The surface that this nanobody covers on its target, a DUF1659 domain-containing protein from Fructilactobacillus, joins a helix to a neighbouring strand and loop. The target's helix presents Q38, K41 and D48 among the hydrophobic F42, I45, L46 and L49. The strand and loop run from N26 to V31, with F12 close by.

Target sequence: MKKNWLKTTATFTMVGEAHLKGRKVNYANLVDNISDEQLAKFGAILSDLSGEAVQKIVVNNSSVIAE

Starting nanobody: EVQLVESGGGLVQPGGSLTLSCAASGFTFSLFDMAWYRQAPGKKRELVAGILDDGNTLQMDSVKGRFTISRDNAKNSVYLQMNSLRAEDTAVYYCARGSFPSGSSRSGGPSWGQGTLVTVSS

Predicted structure:
Amino acid sequence: MKKNWLKTTATFTMVGEAHLKGRKVNYANLVDNISDEQLAKFGAILSDLSGEAVQKIVVNNSSVIAE
Amino acid sequence: EVQLVESGGGLVQPGGSLTLSCAASGFTFSLFDMAWYRQAPGKKRELVAGILDDGNTLQMDSVKGRFTISRDNAKNSVYLQMNSLRAEDTAVYYCARGSFPSGSSRSGGPSWGQGTLVTVSS
């Protein structure tokens, strides 16, 4: 049996004047084993664009165990 | 002076393809993360796709499988290949440079170009 990576996605919760409780944005096609530093850099890109702060990042990894 | 010049926009039918290009100058391109964002009339700007200085990418879930971001550090260029275009992709597309070089202090804040219009209409 082998574990095979399928996909990694991330949900960024952004907070700012218009979204005090946070708004969620979903992104796809991240690499397997993406690092905290890489995620923080993408978060900074989002913050620069909107002026909002990144409150949290949820990373979802999907894999299949098969022969 | 930091300059980002977008090109490749135009009128295209649904299902069509366009390749957007962004020529960068005035900074050490290979040290910065880059992005494409878009803005439709009456809507907020949204990040379509980003690419880090190390080549790692992400893209909006709604354009997954249709758009591909890439960079060529030798040509100081960022590209957005857009396939299977839909009417909702109609927007002005902007190339953007991130605020921070990798492993360095902040350098001048974010920058973006004047944009290139993509219209998807039958």

Numbering is sequential along each chain and follows no antibody scheme. All structures here, and all gains, losses and neutral effects, are computed estimates rather than measurements. Each round mutates the parent, the best nanobody so far, and only an improved variant replaces it.

## Round 1: N56→I

N56, in the binder's CDR2, rests against target V31. In summary, N56→I is a predicted improvement, and the variant becomes the parent. Isoleucine keeps that contact and also reaches target Q38 and F42, probably covering this largely nonpolar patch better than an amide can.

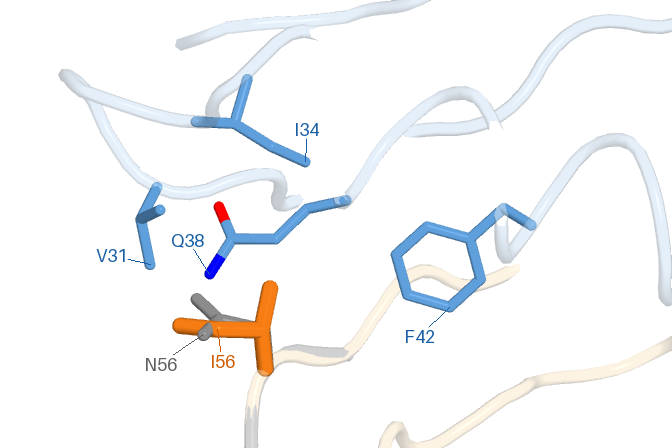
N56→I, with the old side chain in gray, the new one in orange and target V31, I34, Q38 and F42 in blue. The close-ups each come from a single predicted structure, whose polar contacts are dashed; some don't hold up in repeat predictions, and the text doesn't count them.

## Round 2: Q59→Y

Q59 of CDR2 pairs its backbone with target A28, and both touches and hydrogen-bonds to target N29. In this binder, Q59→Y reduces predicted binding. Tyrosine preserves the pairing and packing but loses the bond to N29. Backbone hydrogen bonds from binder D61 and S99 also disappear, which may add to the cost.

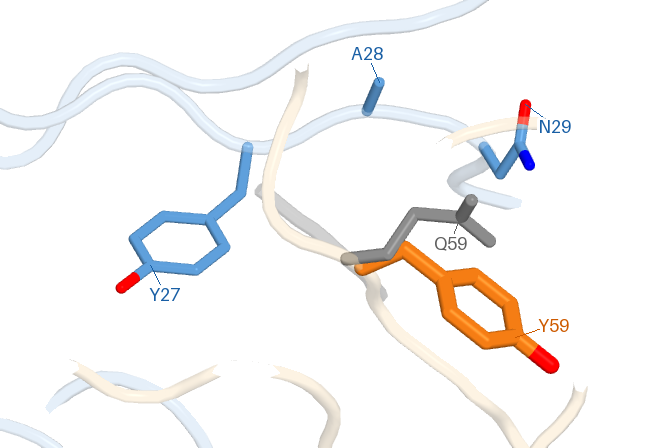
Q59→Y beside target Y27, A28 and N29.

## Round 3: G50→D

G50 of CDR2 only grazes target F42. Following G50→D, the modelled complex is far less stable. No reliable binding arrangement emerges, plausibly because a carboxylate would have to shed its water in a cramped, hydrophobic space.

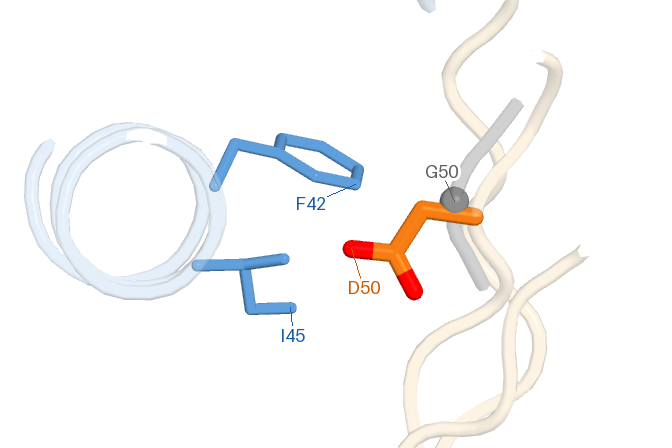
G50→D beside target F42 and I45.

## Round 4: D54→Y

D54 of CDR2 hydrogen-bonds to target Q38. D54→Y amounts to a predicted setback. The ring lies against Q38 without that bond, suggesting that packing is a poor substitute for a polar partner here. Binder L58 also loses touch with target F12.

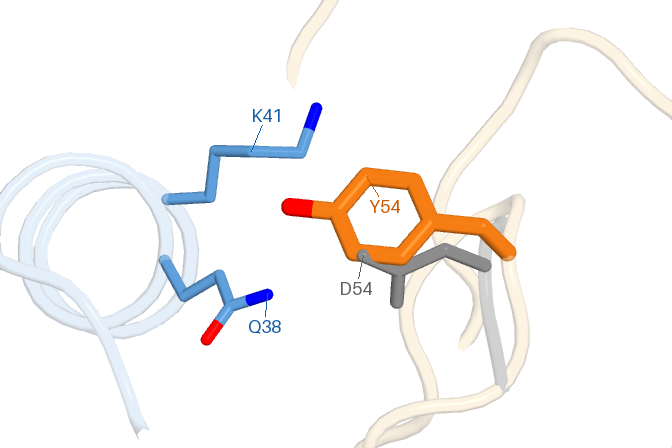
D54→Y with target Q38 and K41.

## Round 5: L58→I

L58 of CDR2 sits in a hydrophobic pocket formed by target F12, Y27, L30 and F42. L58→I leaves predicted binding essentially unaltered, so the parent keeps leucine. Isoleucine meets the same residues, and the pocket appears to tolerate different branching at equal volume.

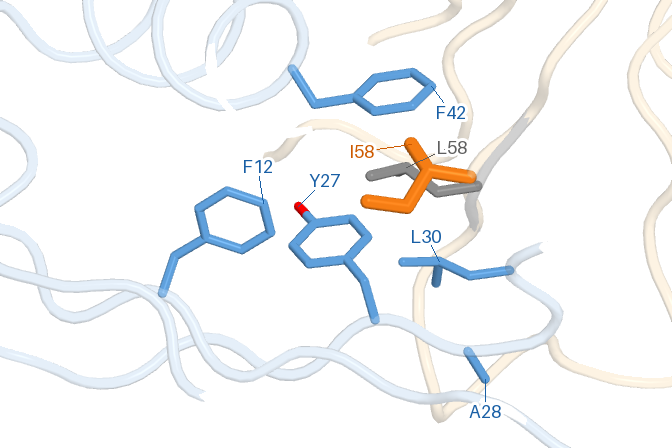
L58→I among target F12, Y27, L30 and F42.

## Round 6: D53→R and P110→K

D53 of CDR2 forms a salt bridge with target K41, while P110 of CDR3 leans on target D48. After both mutations, the complex is predicted to be much less stable. R53 puts a positive charge near K41, binder D33 loses its own bridge to that lysine, and K110 scarcely reaches D48. Repulsion is a likely cause, although neither mutation is tested alone.

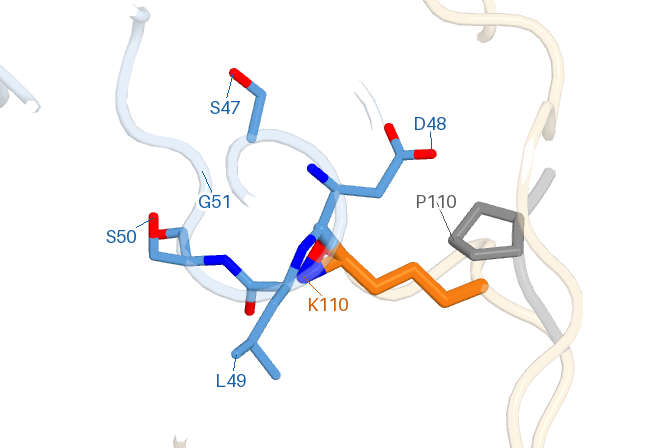
P110→K near target D48 and L49.

## Round 7: D33→E

D33, in CDR1, is the binder's other salt-bridge partner for target K41. The computed verdict on D33→E is a setback. Glutamate retains the bridge and adds contact with target I45, while binder L58 loses target F12. Since the charge is unchanged, the extra length may disturb how the binder sits.

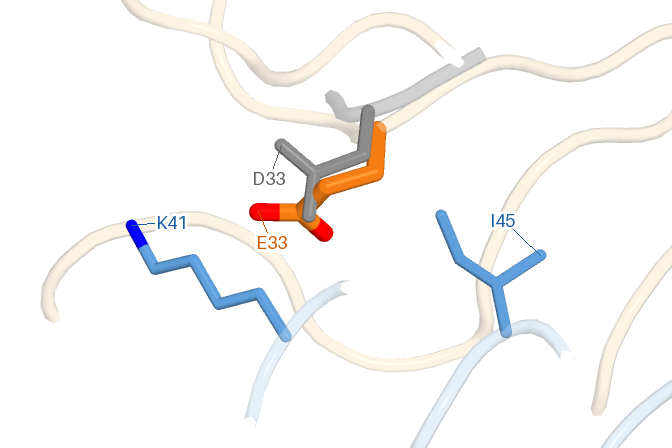
D33→E with target K41 and I45.

## Round 8: L58→N

Binder L58 occupies the pocket lined by target F12, Y27, L30 and F42. In this nanobody, L58→N sharply reduces expected binding. The variant cannot be placed on the target with confidence. Burying an amide among nonpolar side chains probably leaves its hydrogen-bonding groups unsatisfied.

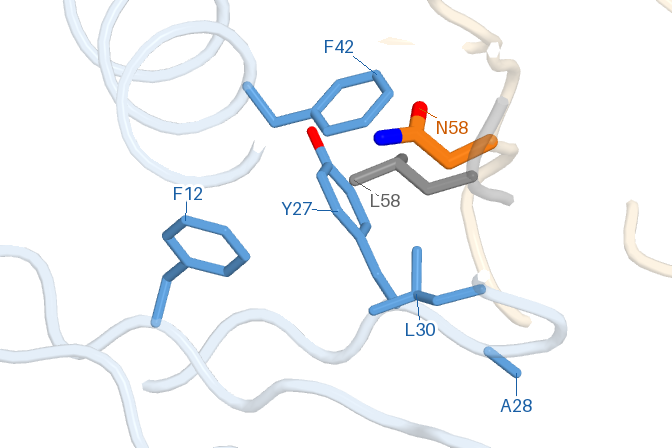
L58→N with target F12, Y27, L30 and F42.

## Round 9: L58→M

The same leucine, surrounded by target F12, Y27, L30 and F42, now becomes methionine. Following L58→M, the modelled complex is more stable, and the mutation joins I56 in the parent. Methionine touches the same residues, so the contacts alone do not explain the gain. Its longer, flexible chain may follow the pocket's contours more closely.

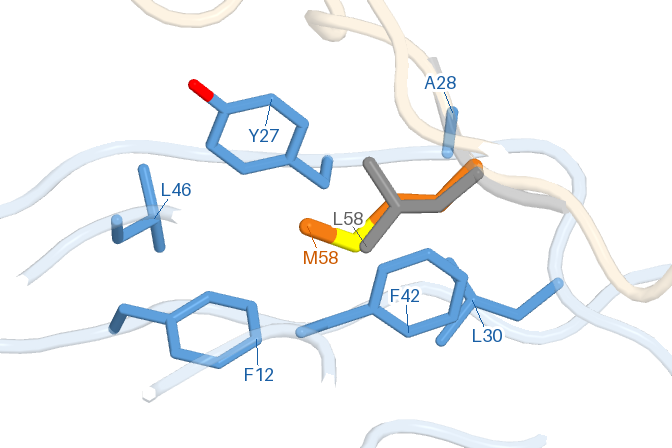
L58→M among target F12, Y27, L30, F42 and L46.

## Round 10: L52→I and Q59→R

L52 of CDR2 lies across target Q38, K41 and F42, and binder Q59 bonds to target A28 and N29. Taken together, L52→I and Q59→R are a predicted step back. Both new residues keep these contacts, but binder D33 exchanges its salt bridge with K41 for contact with target I45. That loss may matter, though it cannot be assigned to either mutation.

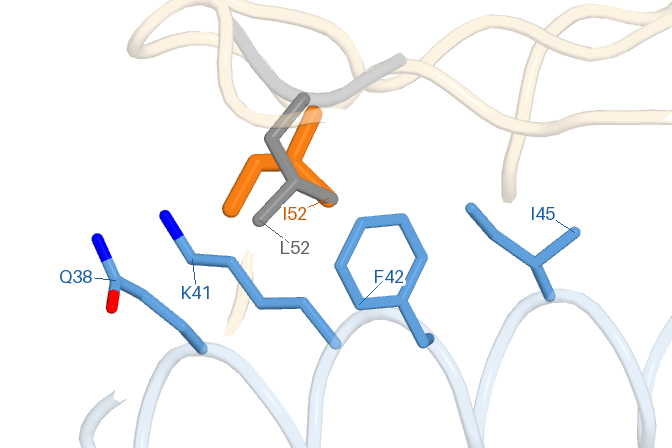
L52→I against target Q38, K41, F42 and I45.

## Round 11: L52→T and S102→N

Binder L52 covers target Q38, K41 and F42, whereas S102 of CDR3 merely brushes K41. L52→T with S102→N greatly weakens predicted binding. T52 no longer reaches Q38, and N102 only skims target E37 and K41. New contacts elsewhere, including a salt bridge from binder R106 to target D48, do not compensate. Poorer hydrophobic cover of the helix is a plausible cause, but the two effects are not separated.

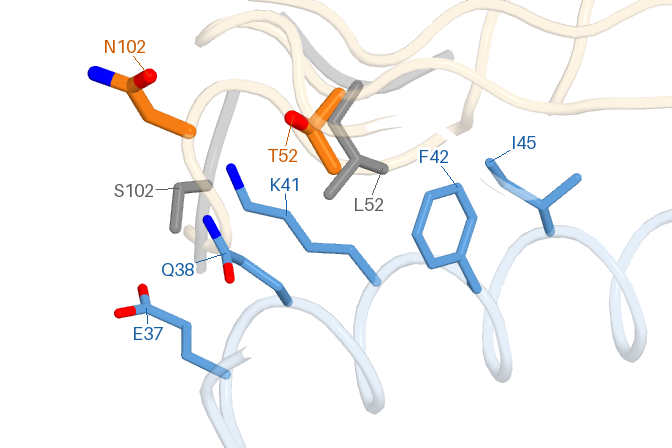
L52→T and S102→N with target E37, Q38, K41 and F42.

## Round 12: L52→H

Binder L52, against target Q38, K41 and F42, now changes alone. With L52→H, the computed complex is far less stable. No dependable binding geometry is found. A rigid, polar ring probably fits poorly where leucine meets the nonpolar parts of these side chains.

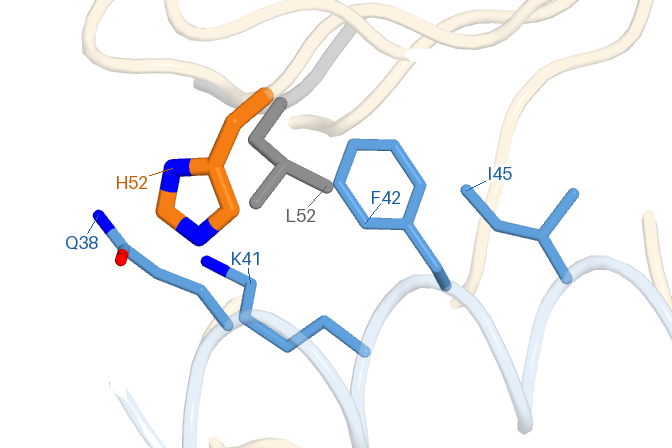
L52→H laid onto the parent's pose, with target Q38, K41, F42 and I45.

## Round 13: D33→N and I56→H

Binder D33 pairs with target K41, and in the current parent I56 touches target V31 and F42. The net result of D33→N and I56→H is a predicted setback. Neutral N33 loses the salt bridge and rests on target I45. H56 keeps V31 and hydrogen-bonds to target Q38 but leaves F42. Either loss could outweigh the new bond.

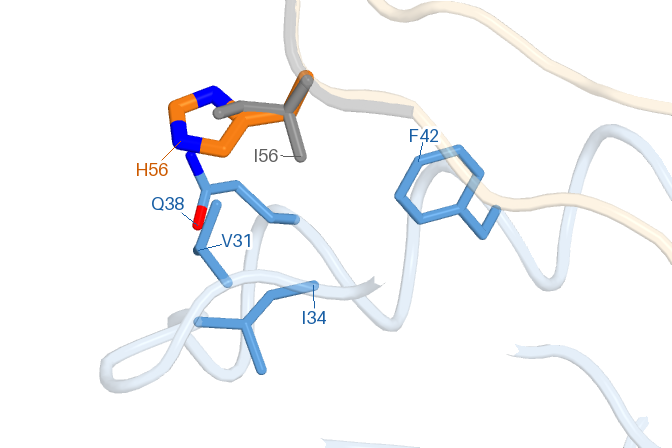
I56→H beside target V31, I34, Q38 and F42.

## Round 14: S102→R and G108→V

In CDR3, S102 makes glancing contact with target K41, and G108 has no consistent partner on the target. In this binder, S102→R with G108→V boosts predicted binding, and both pass into the parent. Neither new side chain touches the target steadily, so the contacts leave the gain unexplained. An effect on loop shape, from either mutation, is possible.

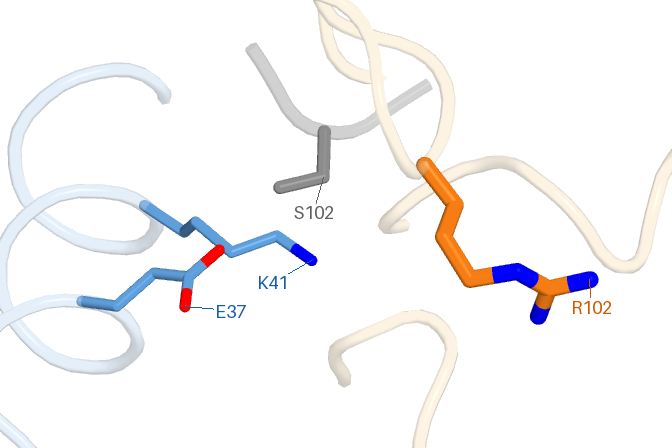
S102→R with target E37 and K41.

## Round 15: I56→T and Q59→Y

Binder I56 contacts target V31 and F42, while Q59 lies along target A28 and N29. Following I56→T and Q59→Y, the modelled complex is less stable. Those contacts persist and T56 adds a hydrogen bond to target Q38, but binder D61 loses its backbone pairing and packing with target N26. Q59→Y alone also breaks that pairing, so threonine's share of the cost is uncertain.

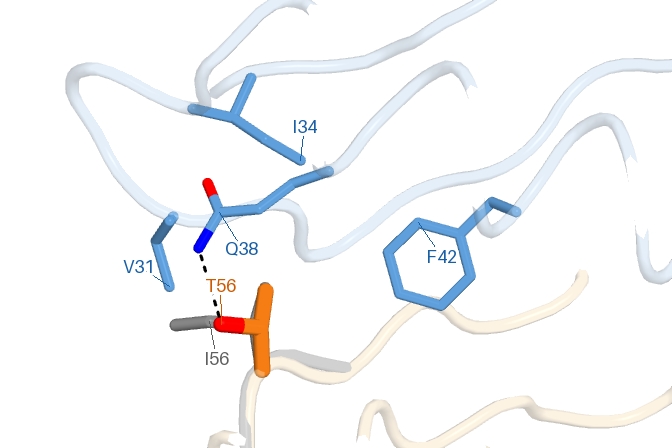
I56→T beside target V31, I34, Q38 and F42.

## Round 16: M58→W

Binder M58 fills the space between target F12, Y27, L30 and F42. M58→W comes out as a large predicted setback. The variant finds no convincing position on the target. Tryptophan is hydrophobic, but its double ring is probably too big for a pocket that accepts leucine, isoleucine and methionine.

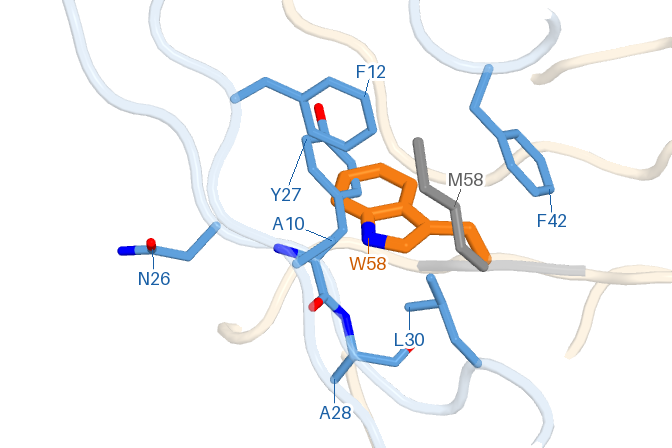
M58→W laid onto the parent's pose, among target F12, Y27, L30 and F42.

## Round 17: I56→N and M58→L

Binder I56 rests on target V31 and F42, next to M58 in its pocket. Restoring the starting residues, I56→N and M58→L, strongly reduces computed binding. Leucine keeps the pocket contacts, but asparagine only grazes target V31, Q38 and F42. Looser packing is the likely reason, and rounds 1 and 9 suggest that both positions contribute.

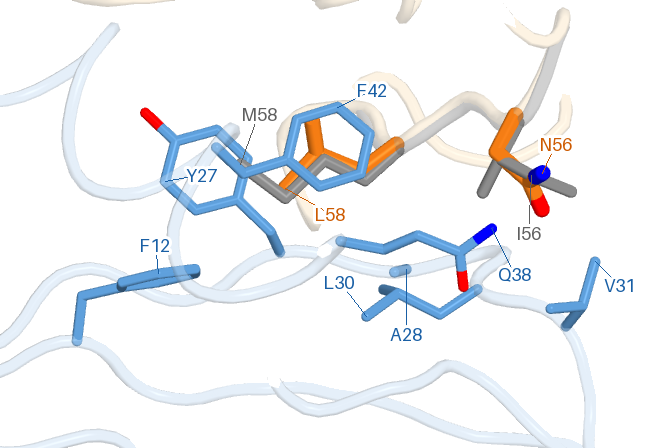
I56→N and M58→L with target F12, Y27, L30, V31, Q38 and F42.

## Round 18: D33→W and I56→Y

Binder D33 bridges to target K41, and I56 covers target V31 and F42. After D33→W and I56→Y, the complex is expected to be far less stable. Its structure is too uncertain to assign contacts. The lost charge and the added bulk at either site are all possible causes.

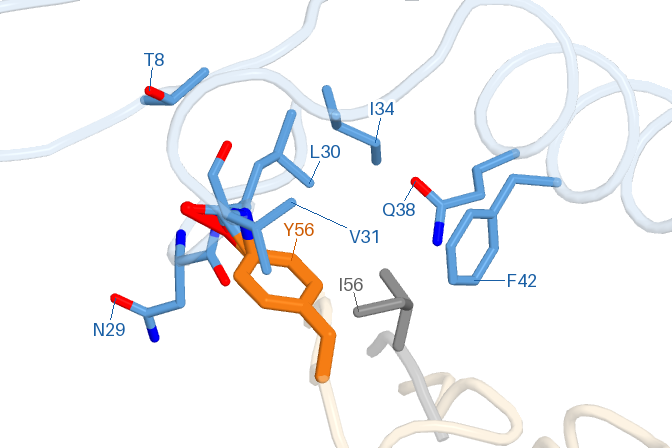
I56→Y with target V31, I34, Q38 and F42.

## Round 19: G50→M

Binder G50, lacking a side chain, makes only faint contact with target F42. In sum, G50→M is a major predicted setback. Methionine reaches target Y27, F42, I45 and L46, yet binder L47 loses its packing against Y27 and meets target L49 instead. The added side chain may act as a wedge, which would agree with the poor result for aspartate here.

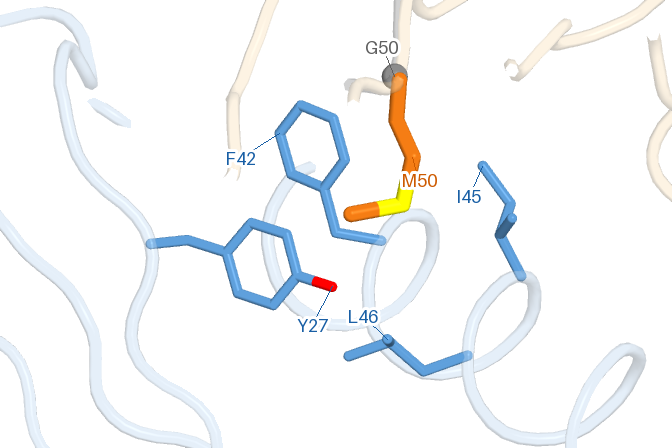
G50→M among target Y27, F42, I45 and L46.

## The best design and the target's preferences

The best variant of the series carries N56→I, L58→M, S102→R and G108→V, and its predicted binding is far better than that of the starting nanobody.

Final sequence: EVQLVESGGGLVQPGGSLTLSCAASGFTFSLFDMAWYRQAPGKKRELVAGILDDGITMQMDSVKGRFTISRDNAKNSVYLQMNSLRAEDTAVYYCARGSFPRGSSRSVGPSWGQGTLVTVSS

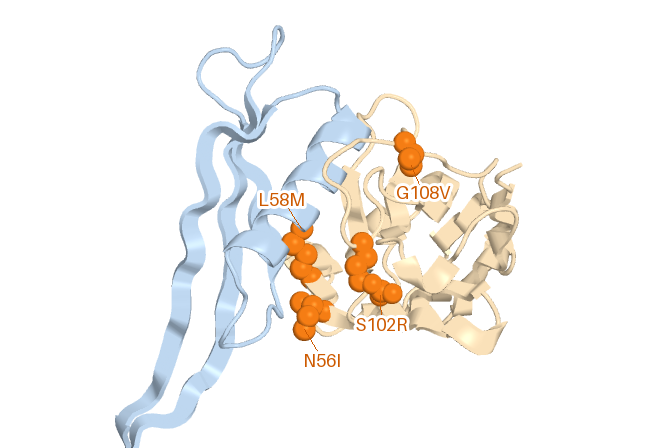
The whole final complex, with the target in pale blue, the binder in pale orange and the side chains that differ from the start as orange spheres.

The predictions favor medium-sized, nonaromatic hydrophobic side chains in CDR2, gathered around target F42: leucine at binder position 52, isoleucine at 56 and methionine at 58, with glycine leaving room at 50. Framework residues Y37, R45 and L47, which are not varied, extend the binder's cover over target I45, L46 and L49.

Around this core, they favor aspartates at binder positions 33 and 53 for target K41, and at 54 for target Q38. Glutamine is preferred at 59, where the binder's backbone pairs with target A28, alongside the pairing of binder D61 with target N26. In CDR3, R102 and V108 are favored as a pair, for no evident reason at the interface.

The changes to avoid, by these predictions, are polar or bulky residues in the core, a charged or long side chain at 50, loss of negative charge near target K41, and disruption of the backbone pairing. Extra contacts are no assurance of better predicted binding when they displace existing ones.